The target was a GntR family transcriptional regulator from Paenibacillus.

Target sequence: MLVGKLEKQPMRQEVYNSLLSGIVSGELEPGKQLDEKELSERLGVSRTPIREAINRLAQEGIVTEIPYRGNFVRQFSPKEVRDLYEVRKSLEVMAIRLAIAYMTEEEAAEISELVHLSATAAKDNDLSSYSKYDTQFHDKLLKCSRNEILYHIMSSMNTQILIIRQMANKNDAVVRRAQFERESIEFAIRTRNADVAAKFMEEHIDNVMKDVISRLPE

Starting minibinder sequence: MSEREEIKEEIKELKEFKDKIKEFVMILRNAYKNSGDKDEIEEGIKKLKEEYDEINDEIKKLKKLLK

The predicted pose of the binder on its target:
């Protein structure tokens, strides 16, 4: 019985969360070397959980390991963003077609609720909640596709997508247009029109990619 | 960036948004031609046109700031 003794997270998970938060916030800047000794001192933990967390981040593509040089916060080029979003687009278009074929009315209502929550967050200029509900919208569609392989492939990319989005500055026009696109997708889902939904999703991912690339820091 | 340049950039972005609305309307119109659910598609087009009109009003307000 493993339940009941998991009241505390393992130390390496807490270190991982802290490093990821530092990367997302920009405190650990793109291209910065992650020094195990320095981080051990700052976080008050031994080097072992630091090394384990850095290795996990490297496996997820958030940190770049350069042999004999060390580990560095990954810097995403416009080409790398384009390559990643091209794969994202193909997989999310497949997912929405499958989701419309298999989703229940309850699942469709949950998707509509997420779209409404993101709309409220956008109107309130609550970019944190807006980003959260956008992420949940895309994740729910992947789950509704009933394709576990597709879901797991996208899950391995989602941390990279999150980091890329946080690196790009947002303005009101970009947020408003993205919300309009999400509402258009929701309409196509509600009417079970797979061809329209696929075309709207394709346009949405392309637009997000272009916005992100145009706003990447130098 | 001057206040005037910021207003010009916002107008440019709103015009691009209007172009995207037109693209989505065209997608729905093609679906209208091939669909039996014409009432729902017409409602969707009406909603997109309302957003288009709101953007036009916003552009008019911003242009007044430029004289």
């Amino acid at each position: 019985m493993l339940v009941g003794k998991l009241e505390k997270q393992p130390m390496r998970q807490e270190v991982y969360n802290s490093l990821l938060s530092g990367i997302v916030s920009g405190e650990l800047e793109p291209g910065k070397q992650l020094d195990e000794k320095e981080l051990s001192e700052r976080l008050g933990v031994s080097r072992t959980p630091i090394r384990e967390a850095i290795n996990r981040l490297a496996q997820e593509g958030i940190v770049t390991e350069i042999p004999y040089r060390g580990n560095f916060v990954r810097q995403f080029s416009p080409k790398e963003v384009r390559d990643l979003y091209e794969v994202r687009k193909s997989l999310e278009v497949m997912a929405i077609r499958l989701a419309i074929a298999y989703m229940t009315e309850e699942e469709a209502a949950e998707i509509s609720e997420l779209v409404h929550l993101s709309a409220t967050a956008a109107k309130d200029n609550d970019l944190s909640s807006y980003s959260k509900y956008d992420t949940q919208f895309h994740d729910k569609l992947l789950k509704c596709s009933r394709n576990e392989i597709l879901y797991h492939i996208m899950s391995s990319m989602n941390t990279q997508i999150l980091i890329i989005r946080q690196m790009a500055n947002k303005n009101d026009a970009v947020v408003r247009r993205a919300q309009f696109e999400r509402e258009s997708i929701e309409f196509a889902i509600r009417t079970r029109n797979a061809d329209v939904a696929a075309k709207f999703m394709e346009e949405h991912i392309d637009n997000v990619m272009k916005d992100v690339i145009s706003r990447l820091p130098e | 960036m001057s206040e005037r340049e910021e207003i010009k950039e916002e107008i440019k972005e709103l015009k691009e948004f209007k172009d995207k609305i037109k693209e989505f309307v065209m997608i729905l119109r093609n679906a209208y031609k091939n669909s039996g659910d014409k009432d729902e598609i017409e409602e969707g087009i009406k909603k997109l046109k309302e957003e288009y009109d709101e953007i036009n009003d916003e552009i008019k307000k911003l242009k007044k700031l430029l004289k």

All structures and changes in binding described here were computed, and none was confirmed by experiment.

## Trial 1: F17Y and K18L

F17Y and K18L, in the binder's first helix, left predicted affinity about level, and neither was kept. Y17 lay against the target's R176, R177 and F180 as phenylalanine had, adding a hydrogen bond to the R176 backbone. Position 18 had no lasting contact either way. The binder's E51 lost its salt bridge to R176, which may have offset any gain.

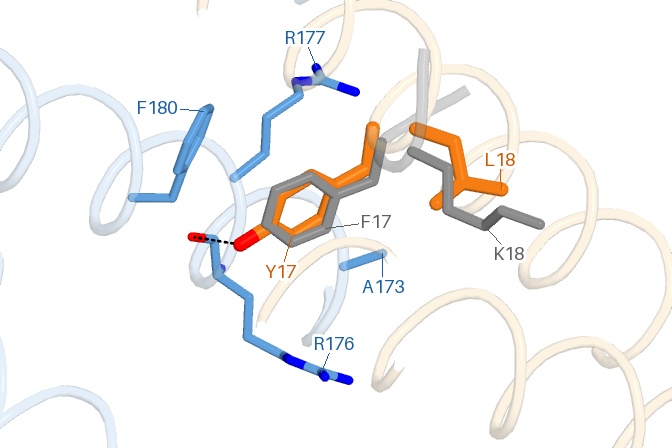
F17Y and K18L beside target A173, R176, R177 and F180, with old side chains gray, new ones orange and target residues blue. The close-ups each come from a single predicted structure, whose polar contacts are dashed; a bond that most other predictions lack is treated as absent in the text.

## Trial 2: F24L and E58D

With F24L in the first helix and E58D in the second, the design was less likely to bind, by the model, and was dropped. F24 had nestled among the target's F180, E181, S184, F200 and E203, while E58 formed a salt bridge with R176. The variant could not be placed reliably, so shortening either side chain might have been responsible.

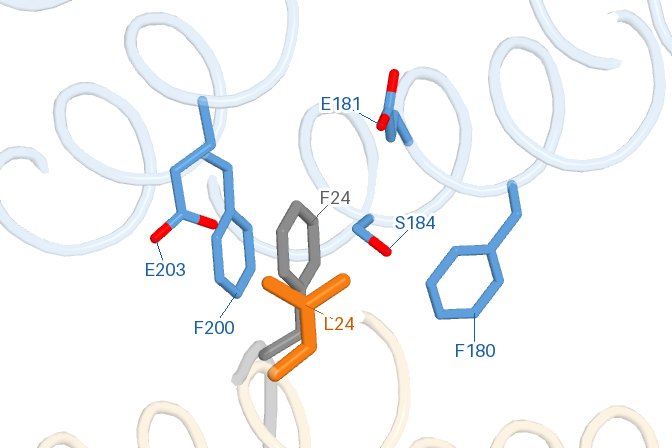
F24L with target F180, E181, S184, F200 and E203.

## Trial 3: E13R and E40D

Predicted binding hardly moved with E13R in the first helix and E40D in the second, and both were set aside. R13 still touched the target's A173 but gave up glutamate's hydrogen bond to N171 and salt bridge to R215. D40 kept the contact with target T191 and added F187.

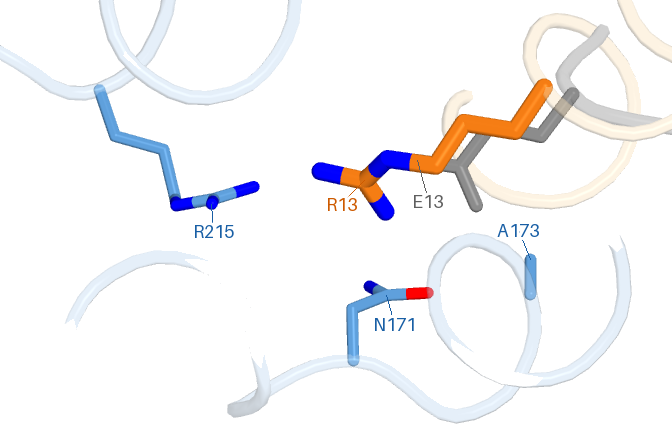
E13R with target N171, A173 and R215.

## Trial 4: K20T

Predicted affinity rose sharply with K20T, in the first helix, making this the best design so far. Lysine had touched and hydrogen-bonded to the target's N207. Threonine retained the hydrogen bond and also settled against R177, F180 and E181. Its compact, branched side chain probably fitted better, and it removed a positive charge near R177. The gain came even though the binder's E13 lost its bonds to N171 and R215 and now lay by V174 and the similarly charged D211.

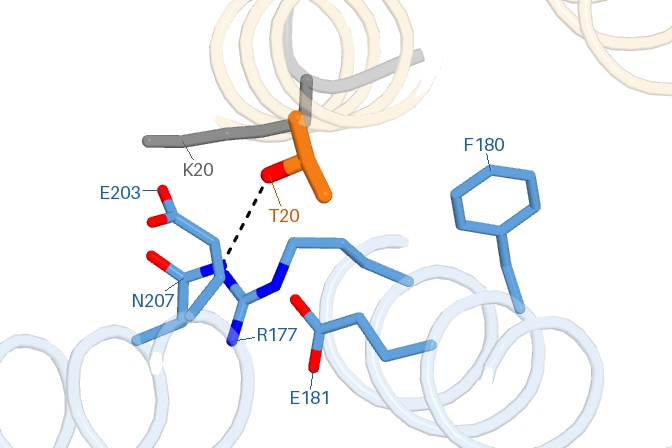
K20T with target R177, F180, E181, E203 and N207.

## Trial 5: E10T and E51I

The modelled interface improved with E10T in the first helix and E51I in the second, and both were carried forward. T10 preserved a hydrogen bond to the target's loop residue N171 without placing a negative charge beside D172. E51 had only grazed target R176, whereas I51 brought a hydrophobic surface against F180. The binder's E9 also gained a hydrogen bond to N169. Either substitution could have supplied the benefit.

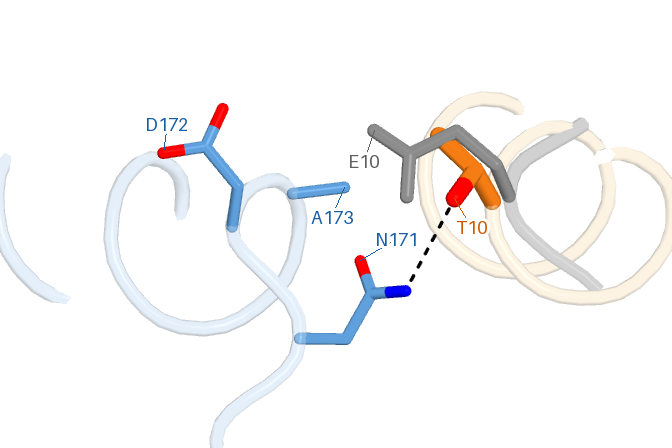
E10T with target N171, D172 and A173.

## Trial 6: F24H

F24H, in the first helix, was predicted to impair binding and was discarded. Histidine stayed against the target's F180, E181 and F200 and hydrogen-bonded to S184 and E203, while the binder's T20 lost its bond to N207. The new polar bonds apparently did not compensate for replacing a hydrophobic ring between the target's phenylalanines.

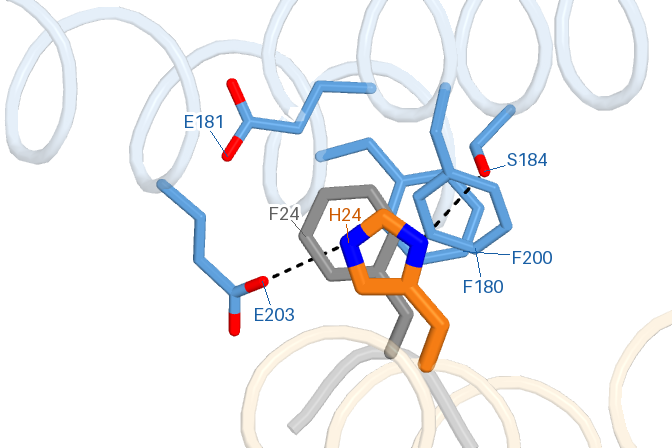
F24H with target F180, E181, S184, F200 and E203.

## Trial 7: F17M and I21T

Predicted affinity fell steeply with F17M and I21T, both in the first helix, so neither was retained. M17 still met the target's R176, R177 and F180, and T21 still met F180, though the binder's E9 and T10 lost their hydrogen bonds to N169 and N171. The contacts alone hardly explained so large a fall. Losing a flat ring and a hydrophobic neighbour may have loosened the cover over F180.

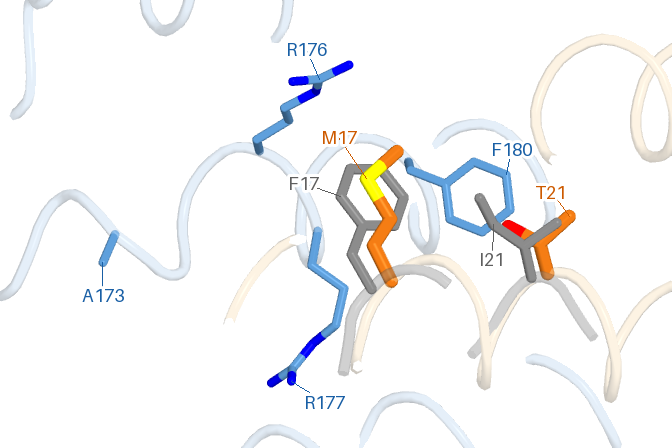
F17M and I21T with target A173, R176, R177 and F180.

## Trial 8: E23S and G44Q

E23S in the first helix and G44Q in the second made binding more likely, by the model, and the pair became part of the best design so far. Serine replaced a repulsive approach to the target's E203 with a hydrogen bond. Glutamine rested on target F187, which glycine had scarcely reached, and the binder's E40 joined it there. Both charge relief and added packing were plausible causes.

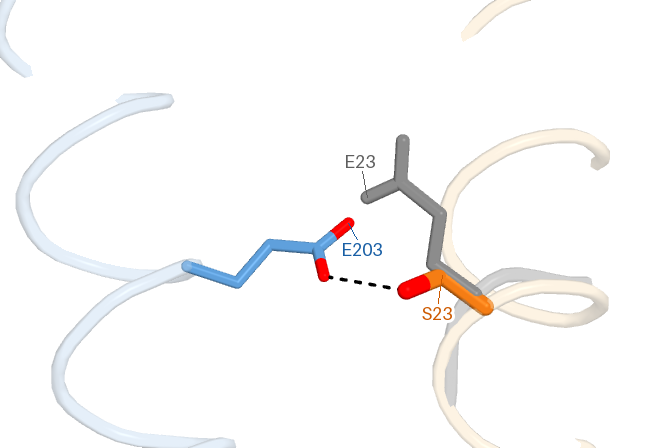
E23S with target E203.

## Trial 9: E9Y and S23N

The modelled interface was about as good after E9Y and S23N, in the first helix, and they were not adopted. Y9 exchanged a hydrogen bond to the target's N169 for contact with N171. N23 hydrogen-bonded to target E203 as serine had and also leaned against it, suggesting that either neutral polar residue could serve.

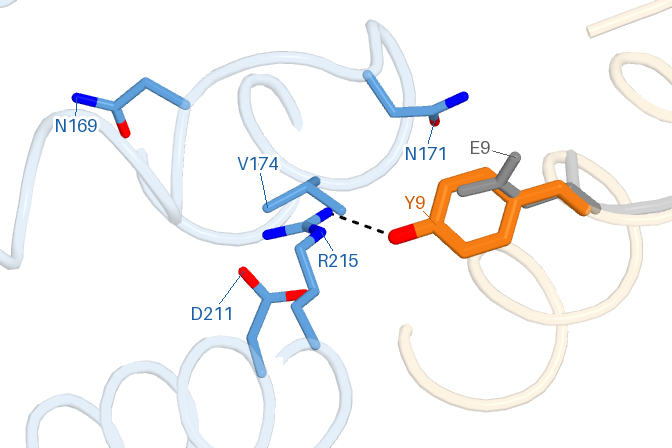
E9Y with target N169, N171, V174, D211 and R215.

## Trial 10: F17E and L48M

F17E in the first helix and L48M in the second lowered predicted affinity and were dropped. E17 formed a salt bridge with the target's R176 and still touched R177, but lost the contact phenylalanine had made with F180. M48 met F180 as leucine had. The binder's T10 lost its bond to N171, while E13 regained N171 and R215. A salt bridge seemed a poor trade for the ring, although L48M may have contributed.

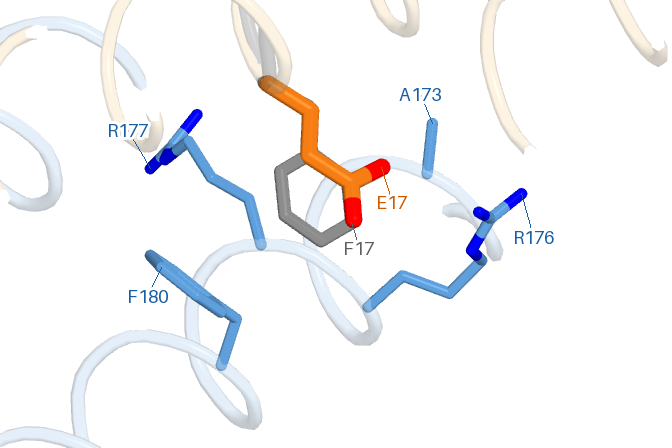
F17E with target A173, R176, R177 and F180.

## Trial 11: E9G and F24W

The modelled interface deteriorated with E9G and F24W, both in the first helix, and neither was kept. Glycine, which tends to destabilize helices, lost the hydrogen bond to the target's N169. W24 retained all of phenylalanine's partners and added a hydrogen bond to target E203. However, the binder's T20 came away from R177, F180 and N207, hinting that the larger ring disturbed the neighbouring turn.

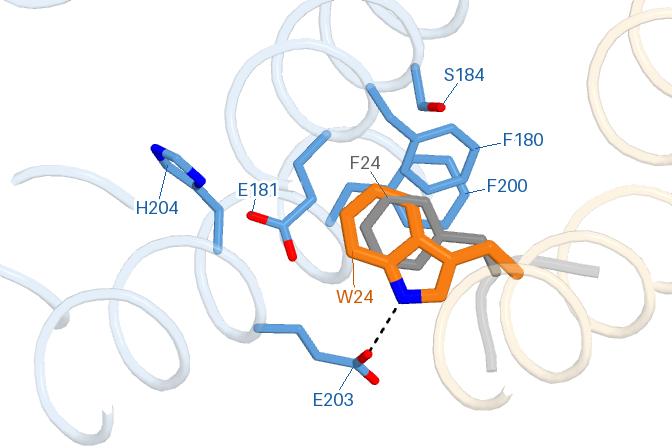
F24W with target F180, E181, S184, F200, E203 and H204.

## Trial 12: E9P and I51W

E9P in the first helix and I51W in the second were predicted to impair binding and were not retained. P9 made no lasting contact in place of the bond to target N169. W51 lay on target F180 like isoleucine, gaining no new partner, and the binder's E40 left T191. Since E9Y had shed the N169 bond without evident cost, helix distortion by proline or the bulk of tryptophan seemed likelier explanations.

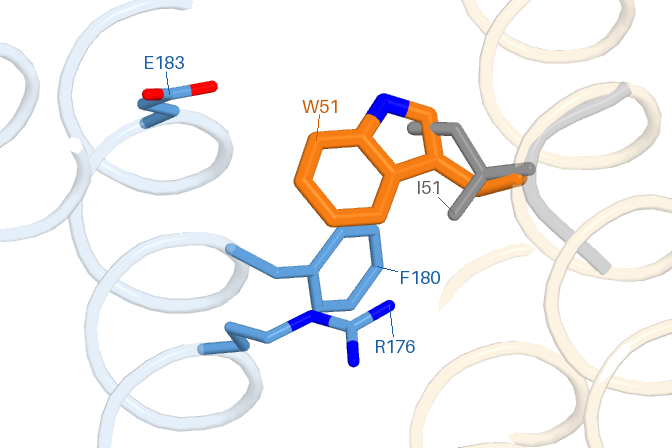
I51W with target R176, F180 and E183.

## Trial 13: I27W

I27W alone, in the first helix, made the design much less likely to bind, by the model, and was rejected. Isoleucine had fitted against the target's V196, K199 and F200. With tryptophan, no dependable binding arrangement emerged, suggesting that this patch had too little room for a large ring.

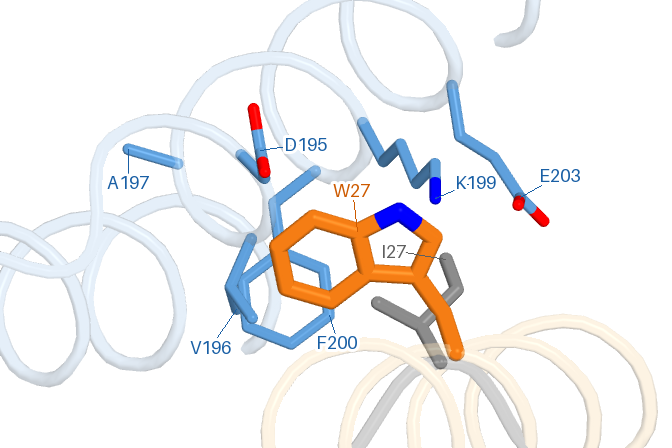
I27W, with the variant laid onto the earlier design's pose, beside target V196, K199, F200 and E203.

## Trial 14: E9D and L28E

A large drop in predicted affinity followed E9D and L28E, in the first helix, and both were discarded. The binder sat differently on the target. D9 lacked the bond to target N169, and E28 hydrogen-bonded to the loop residue N193 instead of covering F187 and F200 as leucine had. The cost of burying a charge against those rings probably drove the shift, though L28E was not tried alone.

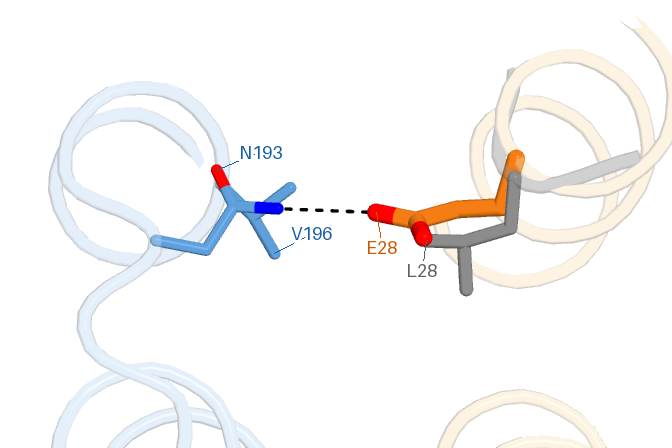
L28E, with the old binder laid onto the new pose, beside target N193 and V196.

## Trial 15: T20M and F24D

With T20M and F24D, in the first helix, the modelled interface deteriorated severely, and the pair was dropped. M20 kept threonine's packing against the target's R177, F180 and E181 but lost the hydrogen bond to N207. D24 retained only F200 among phenylalanine's packing partners and put a negative charge near E203. Lost packing and repulsion probably both mattered.

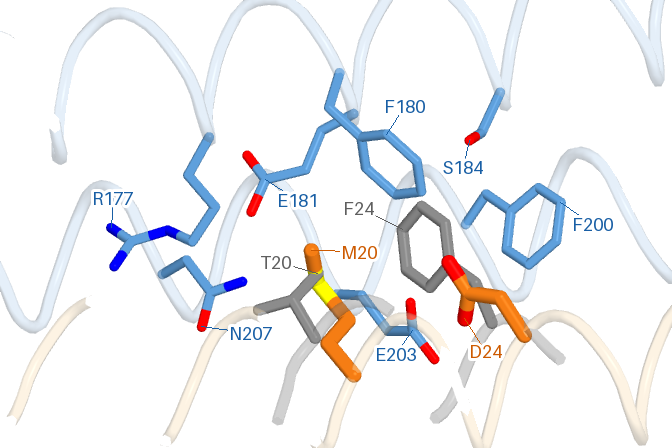
T20M and F24D with target R177, F180, E181, S184, F200, E203 and N207.

## Trial 16: E13R and F24W

Predicted affinity fell with E13R and F24W, in the first helix, and neither was adopted. R13 turned repulsion from the target's D211 into a salt bridge and hydrogen-bonded to S214 instead of N169. The binder's Y32 also reached F187 and T191. W24 again added a bond to E203, and again T20 lost contacts, this time with R177, E181 and N207. The repetition pointed to tryptophan as the likely cause.

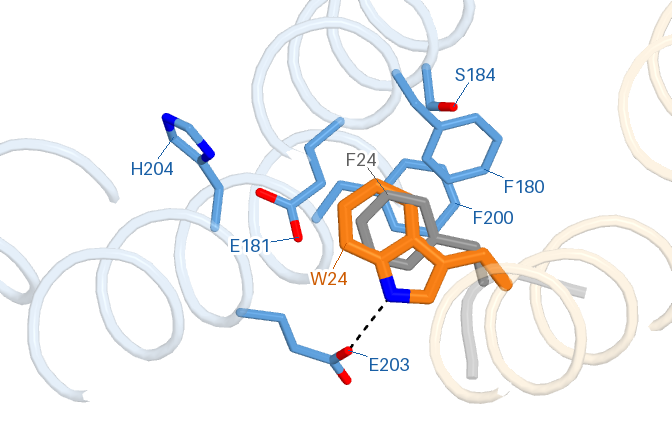
F24W with target F180, E181, S184, F200, E203 and H204.

## The overall best design

The design from trial 8 was the best overall. It carried E10T, K20T, E23S, G44Q and E51I, had a confidently modelled interface, and was predicted to bind far better than the start.

Final sequence: MSEREEIKETIKELKEFKDTIKSFVMILRNAYKNSGDKDEIEEQIKKLKEIYDEINDEIKKLKKLLK

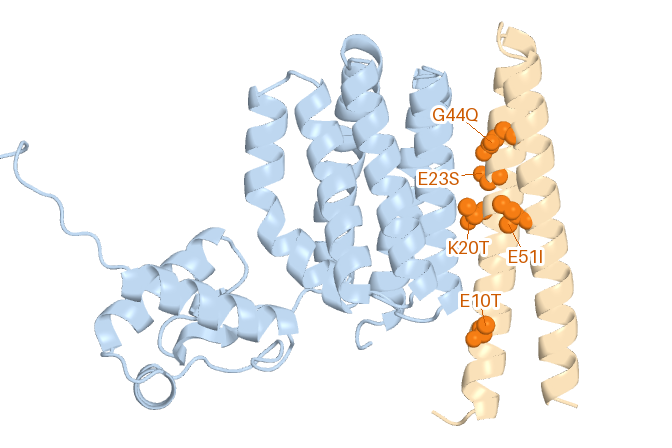
The whole final complex, with the target pale blue, the binder pale orange and side chains that differ from the start as orange spheres.

## What this target wants

The predictions favored hydrophobic side chains of the right size over the target's F180, F187 and F200. The binder's first helix supplied F17, I21, F24, I27 and L28, supported by Q44, L48 and I51 in the second. Every variant that replaced F24 had lower predicted affinity, and position 17 appeared to need an aromatic ring, with tyrosine tolerated.

Around this core, the model favored compact, neutral hydrogen-bonding residues. Threonine at binder position 20, by target N207, gave the only gain traceable to a single substitution. Serine or asparagine at 23 suited target E203, and threonine at 10 suited N171. Binder positions 9 and 13 seemed more permissive.

The predictions argued against tryptophan at binder positions 24 and 27 and, less directly, against acidic residues at 17, 24 and 28 or facing target D172 and E203. New hydrogen bonds and salt bridges did not rescue predicted binding when the core packing was disturbed.